A tryptophan lay near the very end of our target, a putative nucleotidyltransferase from Oscillatoriaceae. It marked one edge of a largely helical site, which also took in exposed phenylalanines and a short strand. Against that site stood a three-helix minibinder of 69 residues.

The target: MNELPLTELSTVAPQLHGKIPELKLLILFGSRARGDFQAQSDWDFAVLSDEKLNENSLKNNFHLTLETSNFLSELLGISSDKLDIVQLNRAGALISHFVARDGKLVYERETGEFERFCHRALLEKSDLQKIHHENLTTVHQFLNRWRA

The starting binder: MEKKWEEFEEAKKAITELIEEFKKQGPSREEFEKYVRKLEKIIKYFDPPLYFVLKGVLKELAEEFLEEQ

Co-folded model of the target and the binder:
């Protein structure tokens, strides 16, 4: 299972809807979406969940992410060690930008969900640089506050 | 900044509860370490300020389990 074409991935859409009704988007990203992967490269997927149905709890979000990972691992025959799931509801702005830039749509619950996500998530170069700088500054503040 | 700190506190509570629930299942050391790695993969894509402090929390929770063994 070193390569799965998007058409084979999209055939799982009915199963995704039945198993994970909260799921709004499933996106393949990273090297496998770009086409510059190696046989041992991770499979990077991103998911967006309907937070109204998910009760807007981080614990429930984590459970959903684990369930999605297990389902994809079983369905696609990919070891869980080689599978990464980004939960877009809580993901940082930089990774969300890269998912929008590189991502290939696998499943959307309603037409237009992927387009709306990309419109929200894509950033200009100056915004990327500003966010990166703010993150570096804030990391030290958070670490100091946590250890105090 | 204060809104992100509240998000950290919520995430800290969530992973603490998940770890405690998993500990009640009586996992082996290997099973517990695998579960911790799964949680780290989930938090890895949070904003860096959240990720680094949550990684620290997760490390402390894991060390507490090992000391109880």
């Amino acid at each position: 299972m070193n390569e799965l074409p998007l058409t084979e991935l999209s055939t799982v859409a009915p199963q995704l809807h039945g198993k994970i009704p909260e799921l709004k988007l499933l996106i393949l990203f990273g090297s496998r979406a770009r086409g510059d992967f190696q046989a041992q490269s991770d499979w990077d997927f991103a998911v967006l969940s309907d937070e109204k149905l998910n009760e807007n709890s981080l614990k429930n979000n984590f459970h959903l992410t684990l369930e999605t990972s297990n389902f994809l691992s079983e369905l696609l025959g990919i070891s869980s060690d080689k599978l990464d799931i980004v939960q877009l509801n809580r993901a940082g702005a930089l990774i969300s930008h890269f998912v929008a830039r590189d991502g290939k749509l696998v499943y959307e619950r309603e037409t237009g969900e992927f387009e709306r996500f990309c419109h929200r998530a894509l950033l200009e170069k100056s915004d990327l640089q500003k966010i990166h700088h703010e993150n570096l500054t804030t990391v030290h503040q958070f670490l100091n506050r946590w250890r105090a | 900044m204060e809104k992100k700190w509240e998000e950290f506190e919520e995430a800290k509570k969530a992973i603490t509860e998940l770890i405690e629930e998993f500990k009640k299942q009586g996992p082996s050391r290997e099973e517990f370490e695998k579960y911790v790695r799964k949680l780290e993969k989930i938090i890895k894509y949070f904003d860096p300020p959240l990720y680094f402090v949550l990684k620290g929390v997760l490390k402390e929770l894991a060390e507490e389990f090992l000391e109880e063994q």

Every binding verdict here came from a computed assessment of a predicted structure, and nothing was measured. A script chose the edits, always in the binder, and each variant was built on and compared with the best design so far, the reference.

## Positions 7 and 11

We began in helix 1 with E7->L/A11->S. E7 had no steady partner, and A11 only grazed the target's L58. With these swapped in, the binder ended up a stronger predicted binder and became the reference.

Both new residues brushed L58, while the binder's E10 lost its packing there. Leucine may have suited that nonpolar neighbor better than glutamate, but such light contacts explained little.

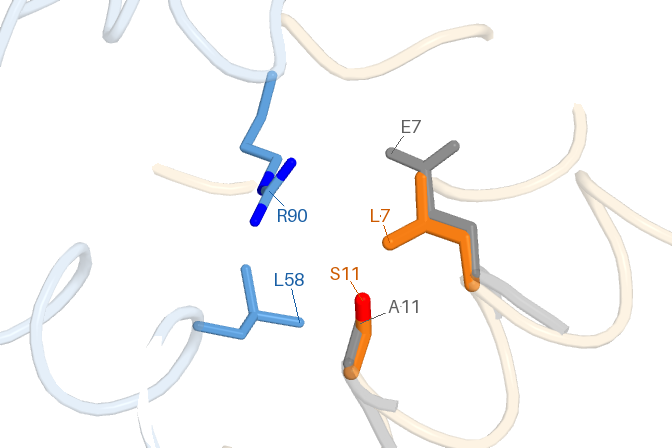
A11->S and E7->L near the target's L58 and R90, with old side chains gray, new ones orange and target residues blue. Each close-up shows one of several predicted models, with close polar atoms joined by dashes; the text goes by what most predictions agree on, which may be fewer bonds.

## Positions 1, 45 and 57

In M1->S/Y45->H/V57->A, M1 had rested on the target's F142 and V57 on its W146. Y45 had hydrogen-bonded to the target's D84 and the backbone of G92, and packed against D84, V86 and I95. This variant lost predicted affinity.

H45 kept those interactions except the one with I95, but S1 and A57 hardly reached their aromatic partners. Thinner packing was a plausible cost.

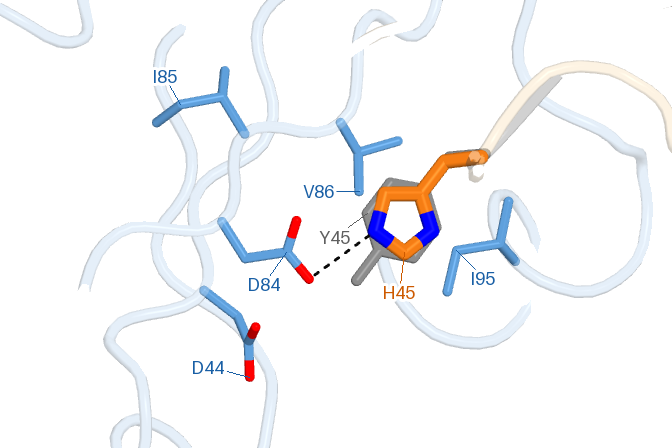
Y45->H beside the target's D44, D84, I85, V86 and I95.

## Positions 4 and 56

Next came K4->M/G56->I. K4 had lain against the target's F142, and G56 had just skimmed its W146. The computed verdict was unfavorable.

M4 stayed on F142 and I56 reached W146, but the binder's V57 and E60 left W146, and its V53 left the target's L143. The added bulk may have displaced helix 3.

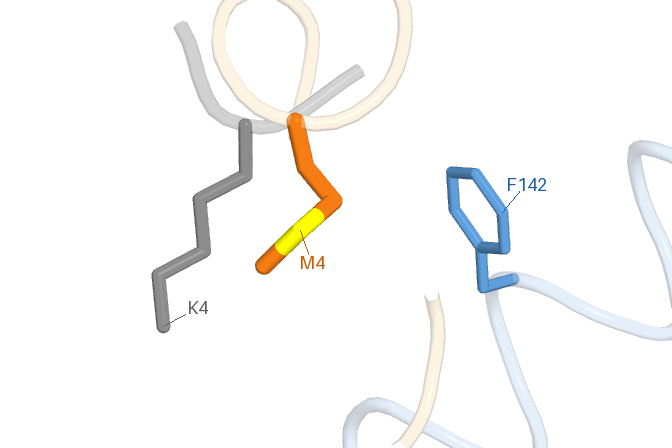
K4->M beside the target's F142.

## Positions 5, 7 and 14

With W5->I/L7->M/A14->E, W5 had covered the target's F142, R145 and W146, L7 had grazed its L58, and A14 had nestled among L58, K59 and F62. The binder ended up far weaker in the prediction.

No reliable pose emerged, so the new contacts were unknown. Losing a broad ring, or forcing a charge into alanine's snug space, could each have been responsible.

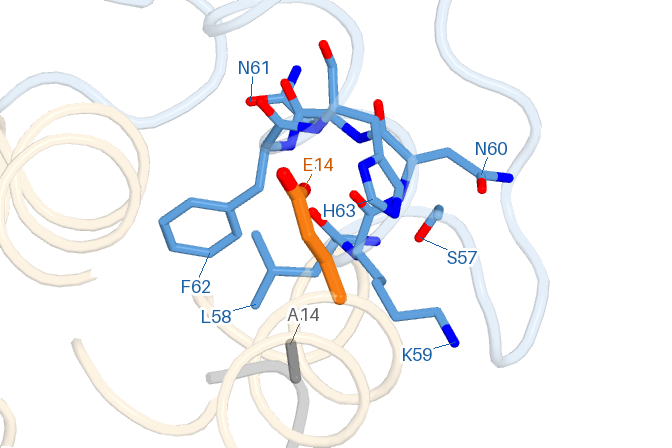
A14->E, laid onto the earlier pose, near the target's L58, K59 and F62.

## Positions 4, 45 and 52

In K4->M/Y45->H/F52->V, K4 had touched the target's F142, Y45 its D84, V86, G92 and I95, and F52 its V139. The variant gained predicted affinity, and all three edits went into the reference.

M4 held F142, H45 again gave up only I95, and V52 reached the target's L143 as well as V139. A compact side chain may have fitted better against that helix. The other two edits had appeared in losing variants, which hinted at V52, though nothing isolated it.

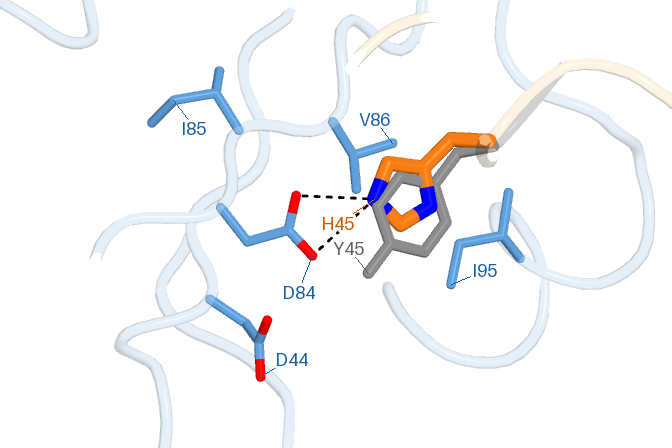
Y45->H with the target's D44, D84, I85, V86 and I95 around it.

## Positions 42, 43 and 47

Then came I42->F/I43->V/D47->V. I42 had packed on the target's F62, T65 and L66, I43 on its F62, and D47 had grazed G92 and A93. The predicted verdict was unfavorable.

F42 spread toward the target's L58, N61 and Q87 but left L66, and V47 made a backbone hydrogen bond to its R90. The binder's V43 and I15 both fell away from F62. The new ring probably disturbed a close aliphatic fit, although shortening residue 43 could also have mattered.

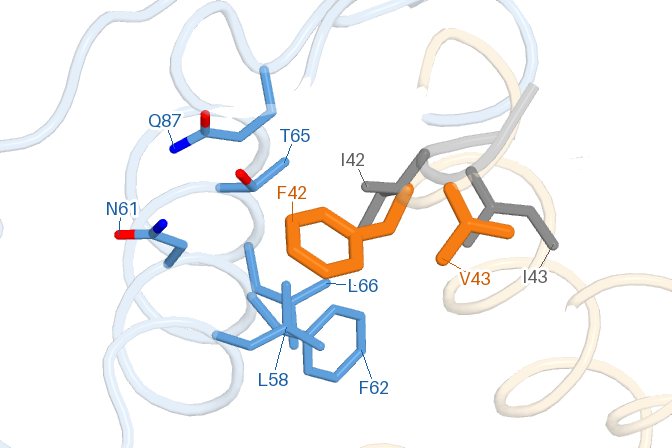
I42->F and I43->V near the target's L58, N61, F62, T65, L66 and Q87.

## Positions 2, 17 and 60

In E2->D/E17->R/E60->K, E2 had formed a salt bridge with the target's R145, E17 another with its K59, and E60 had leaned on W146. The binder ended up a weaker predicted binder.

K60 still met W146, but both salt bridges disappeared. Aspartate was probably too short, and R17 now set a positive charge against K59.

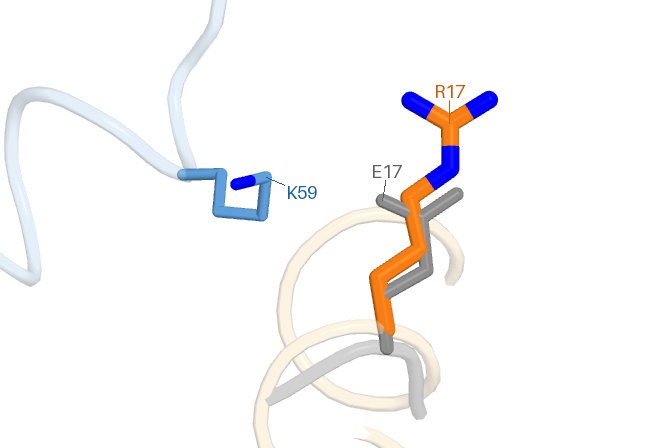
E17->R beside the target's K59.

## Positions 8, 17 and 52

For F8->G/E17->K/V52->I, the old partners on the target were W146 for F8, K59 for E17, and V139 and L143 for V52. This variant lost a great deal of predicted affinity.

G8 scarcely touched W146, K17 met K59 without a salt bridge, and I52 kept only L143. Like charges faced each other again, and glycine likely both removed packing and loosened helix 1.

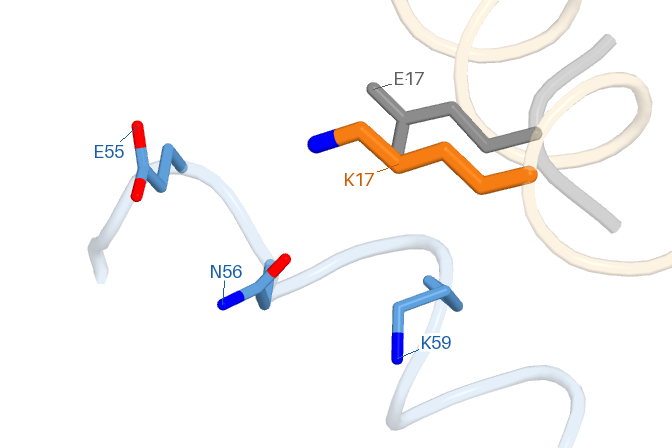
E17->K near the target's E55, N56 and K59.

## Positions 20 and 28

In E20->D/S28->T, neither old residue had a steady contact with the target. The computed verdict was neutral, and the reference stayed.

The replacements made no steady contact either, as one might expect of conservative changes away from the interface.

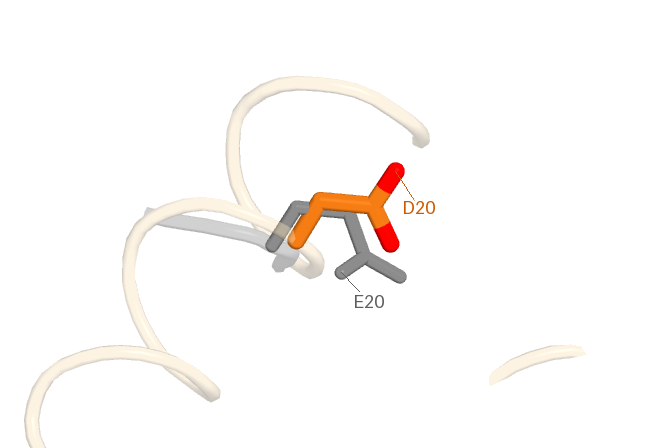
E20->D, with no target residue close enough to be drawn.

## Positions 42 and 49

With I42->A/P49->A, I42 had lain across the target's F62, T65 and L66, and P49, near the start of helix 3, against its N135, T138, V139 and F142. The binder ended up a much weaker predicted binder.

A42 retained only F62, and A49 lost N135. Alanine probably underfilled both places, and proline's rigidity may have been missed. Neither a larger nor a smaller residue at 42 had been part of a gain.

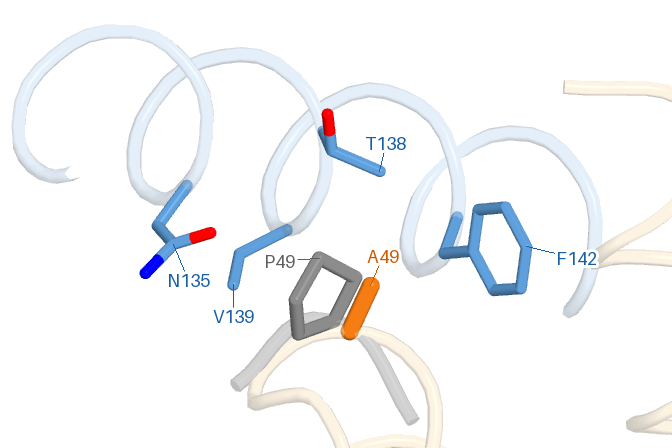
P49->A against the target's N135, T138, V139 and F142.

## Positions 8 and 57

In F8->V/V57->I, both old residues had packed on the target's W146. The variant roughly kept its predicted affinity and was not carried forward.

V8 still reached W146, while I57 did not. The binder's E2 and W5 came off the target's R145, but its H45 picked up I95 and its F46 picked up Q87, perhaps in compensation. Position 8 apparently did not require a ring.

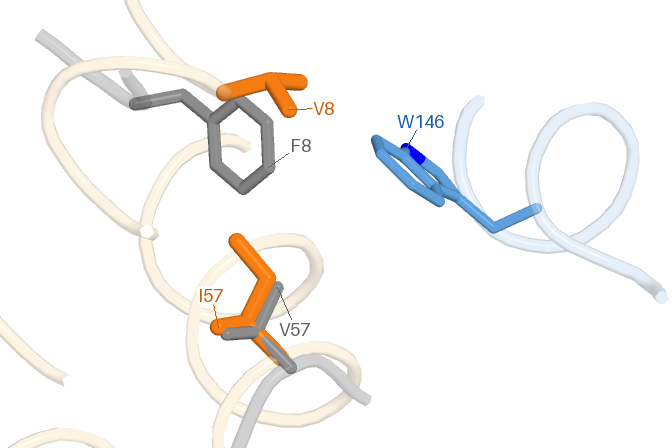
F8->V and V57->I beside the target's W146, with the old binder laid onto the new pose.

## Positions 15, 50 and 60

Next was I15->T/L50->M/E60->R. I15 had packed on the target's F62, L50 had grazed its F142, and E60 had rested on its W146. The predicted verdict was strongly unfavorable.

T15 still met F62, M50 had no steady partner, and R60 hardly touched W146. The binder's E2 also lost its salt bridge. A hydroxyl may have suited the nonpolar surroundings of F62 poorly, but the contacts did not explain so large a drop.

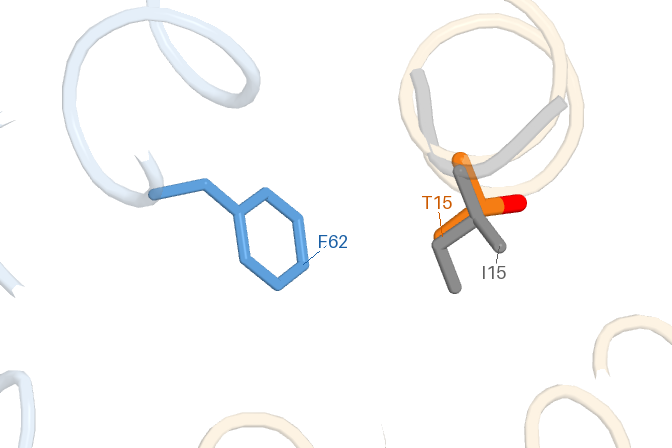
I15->T beside the target's F62.

## Positions 35 and 56

In Y35->V/G56->I, Y35 had lightly touched the target's L66, and G56 its W146. The binder ended up far weaker by prediction.

V35 lost contact. I56 packed on W146, but the binder's V52, V53 and V57 came off the target's V139, L143 and W146, respectively. Helix 3 again seemed displaced, and removing the tyrosine may have weakened the binder's own core.

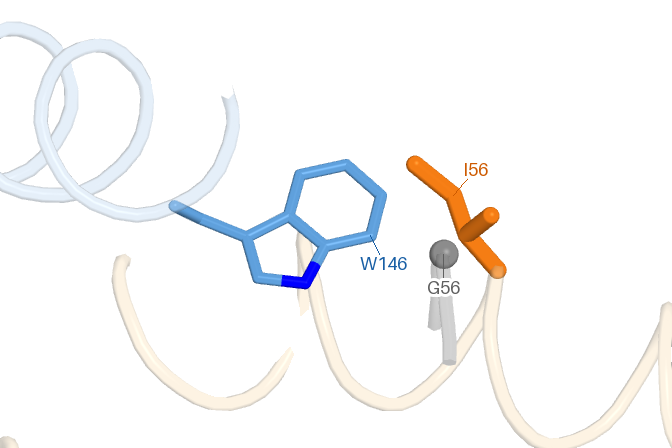
G56->I beside the target's W146.

## Positions 8, 15 and 18

With F8->M/I15->V/L18->I, F8 had touched the target's W146, I15 its F62, and L18 its K59, F62 and H63. This variant lost predicted affinity.

M8 kept W146, but V15 no longer reached F62 and I18 lost H63. The binder's W5 also left the target's F142 and R145. Side chains branching close to the backbone probably covered the F62 patch less well.

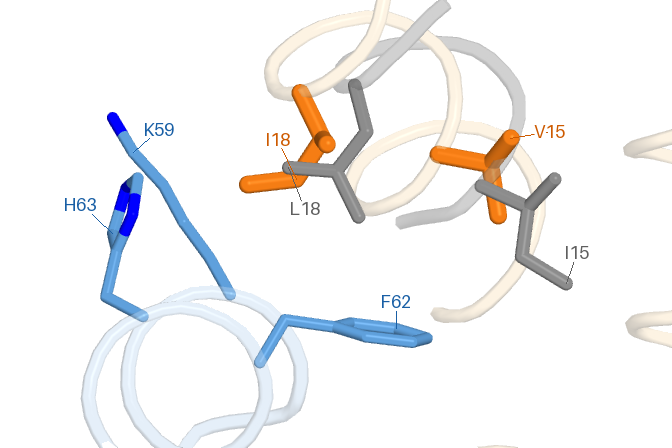
L18->I and I15->V near the target's K59, F62 and H63.

## Positions 54, 56 and 69

In L54->A/G56->I/Q69->M, only G56 had touched the target, faintly, at W146. The computed verdict was favorable, and this variant became the reference.

I56 packed on W146, while A54 and M69 made no steady contact. The binder's M4 gained the target's T138, and its E10 gained L58 and a salt bridge to R90, although E2 and W5 left R145 and I15 left F62. This time the binder's V52 and V53 lost no contacts. Trimming L54 may have let helix 3 accommodate the isoleucine, but that remained an inference.

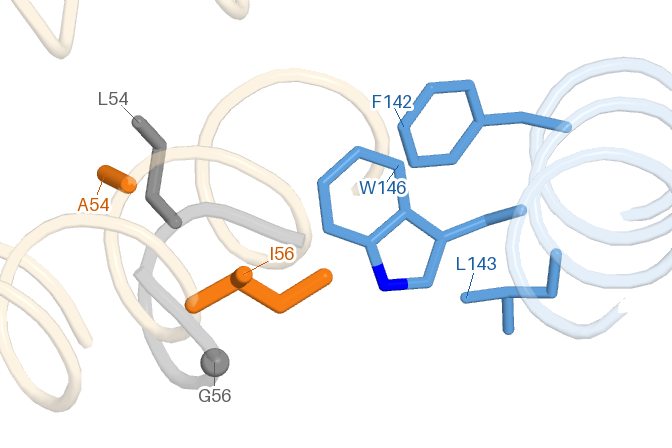
G56->I and L54->A near the target's F142, L143 and W146.

## Positions 18, 43 and 56

In L18->E/I43->M/I56->A, L18 had packed on the target's K59, F62 and H63, I43 on its F62, and I56 on its W146. The binder ended up a far weaker predicted binder.

E18 kept its neighbors and took over a hydrogen bond to H63 as the binder's E21 lost one. M43 stayed on F62, but A56 lost W146 and V52 lost L143. A charge against F62 and an uncovered tryptophan were both likely costs.

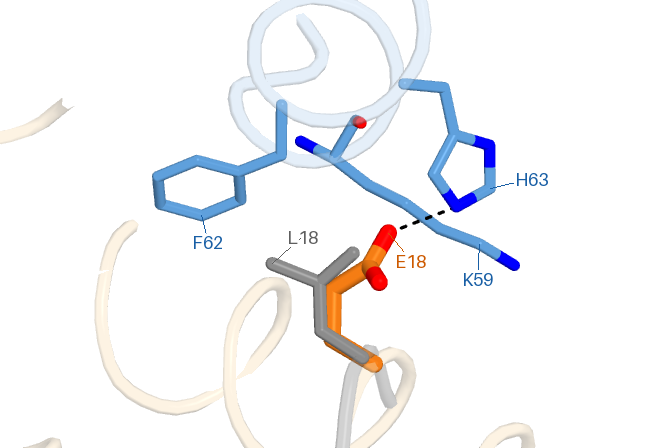
L18->E among the target's K59, F62 and H63.

## What the target wants

The best design overall carried K4->M/E7->L/A11->S/Y45->H/F52->V/L54->A/G56->I/Q69->M. It had a confidently modelled interface and was predicted to bind far better than the start.

Its sequence: MEKMWELFEESKKAITELIEEFKKQGPSREEFEKYVRKLEKIIKHFDPPLYVVAKIVLKELAEEFLEEM

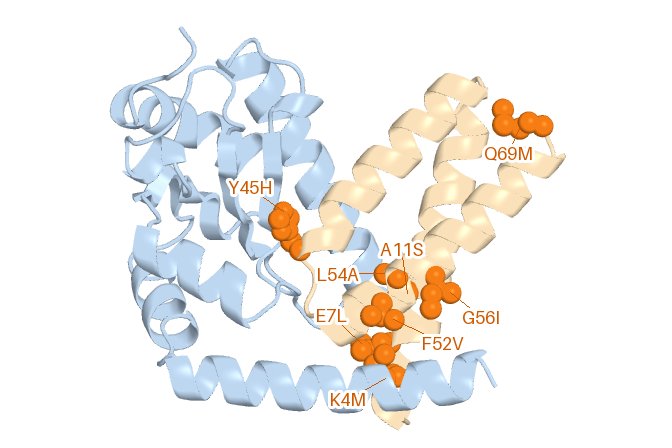
The whole final complex, target pale blue and binder pale orange, with side chains that differ from the start as orange spheres.

The predictions favored nonpolar cover on two patches of the target. Around its L58, F62 and L66, that meant a small A14, leucine at 18, isoleucines at 42 and 43, and F46. Along its helix from N135 to W146, it meant M4, a nonpolar residue at 8, P49 and compact valines at 52 and 53. Isoleucine at 56 was part of a gain only alongside A54 and M69.

Polar partners completed the favored interface: the binder's E17 and E21 for the target's K59, E10 for its R90, and K44 and H45 for its D84. Since edits always came in groups, the cautions are inferences too. The predictions argued against positive charge at 17, acids at 14 or 18, glycine at 8, and shrinking the side chains at 15, 42 or 49.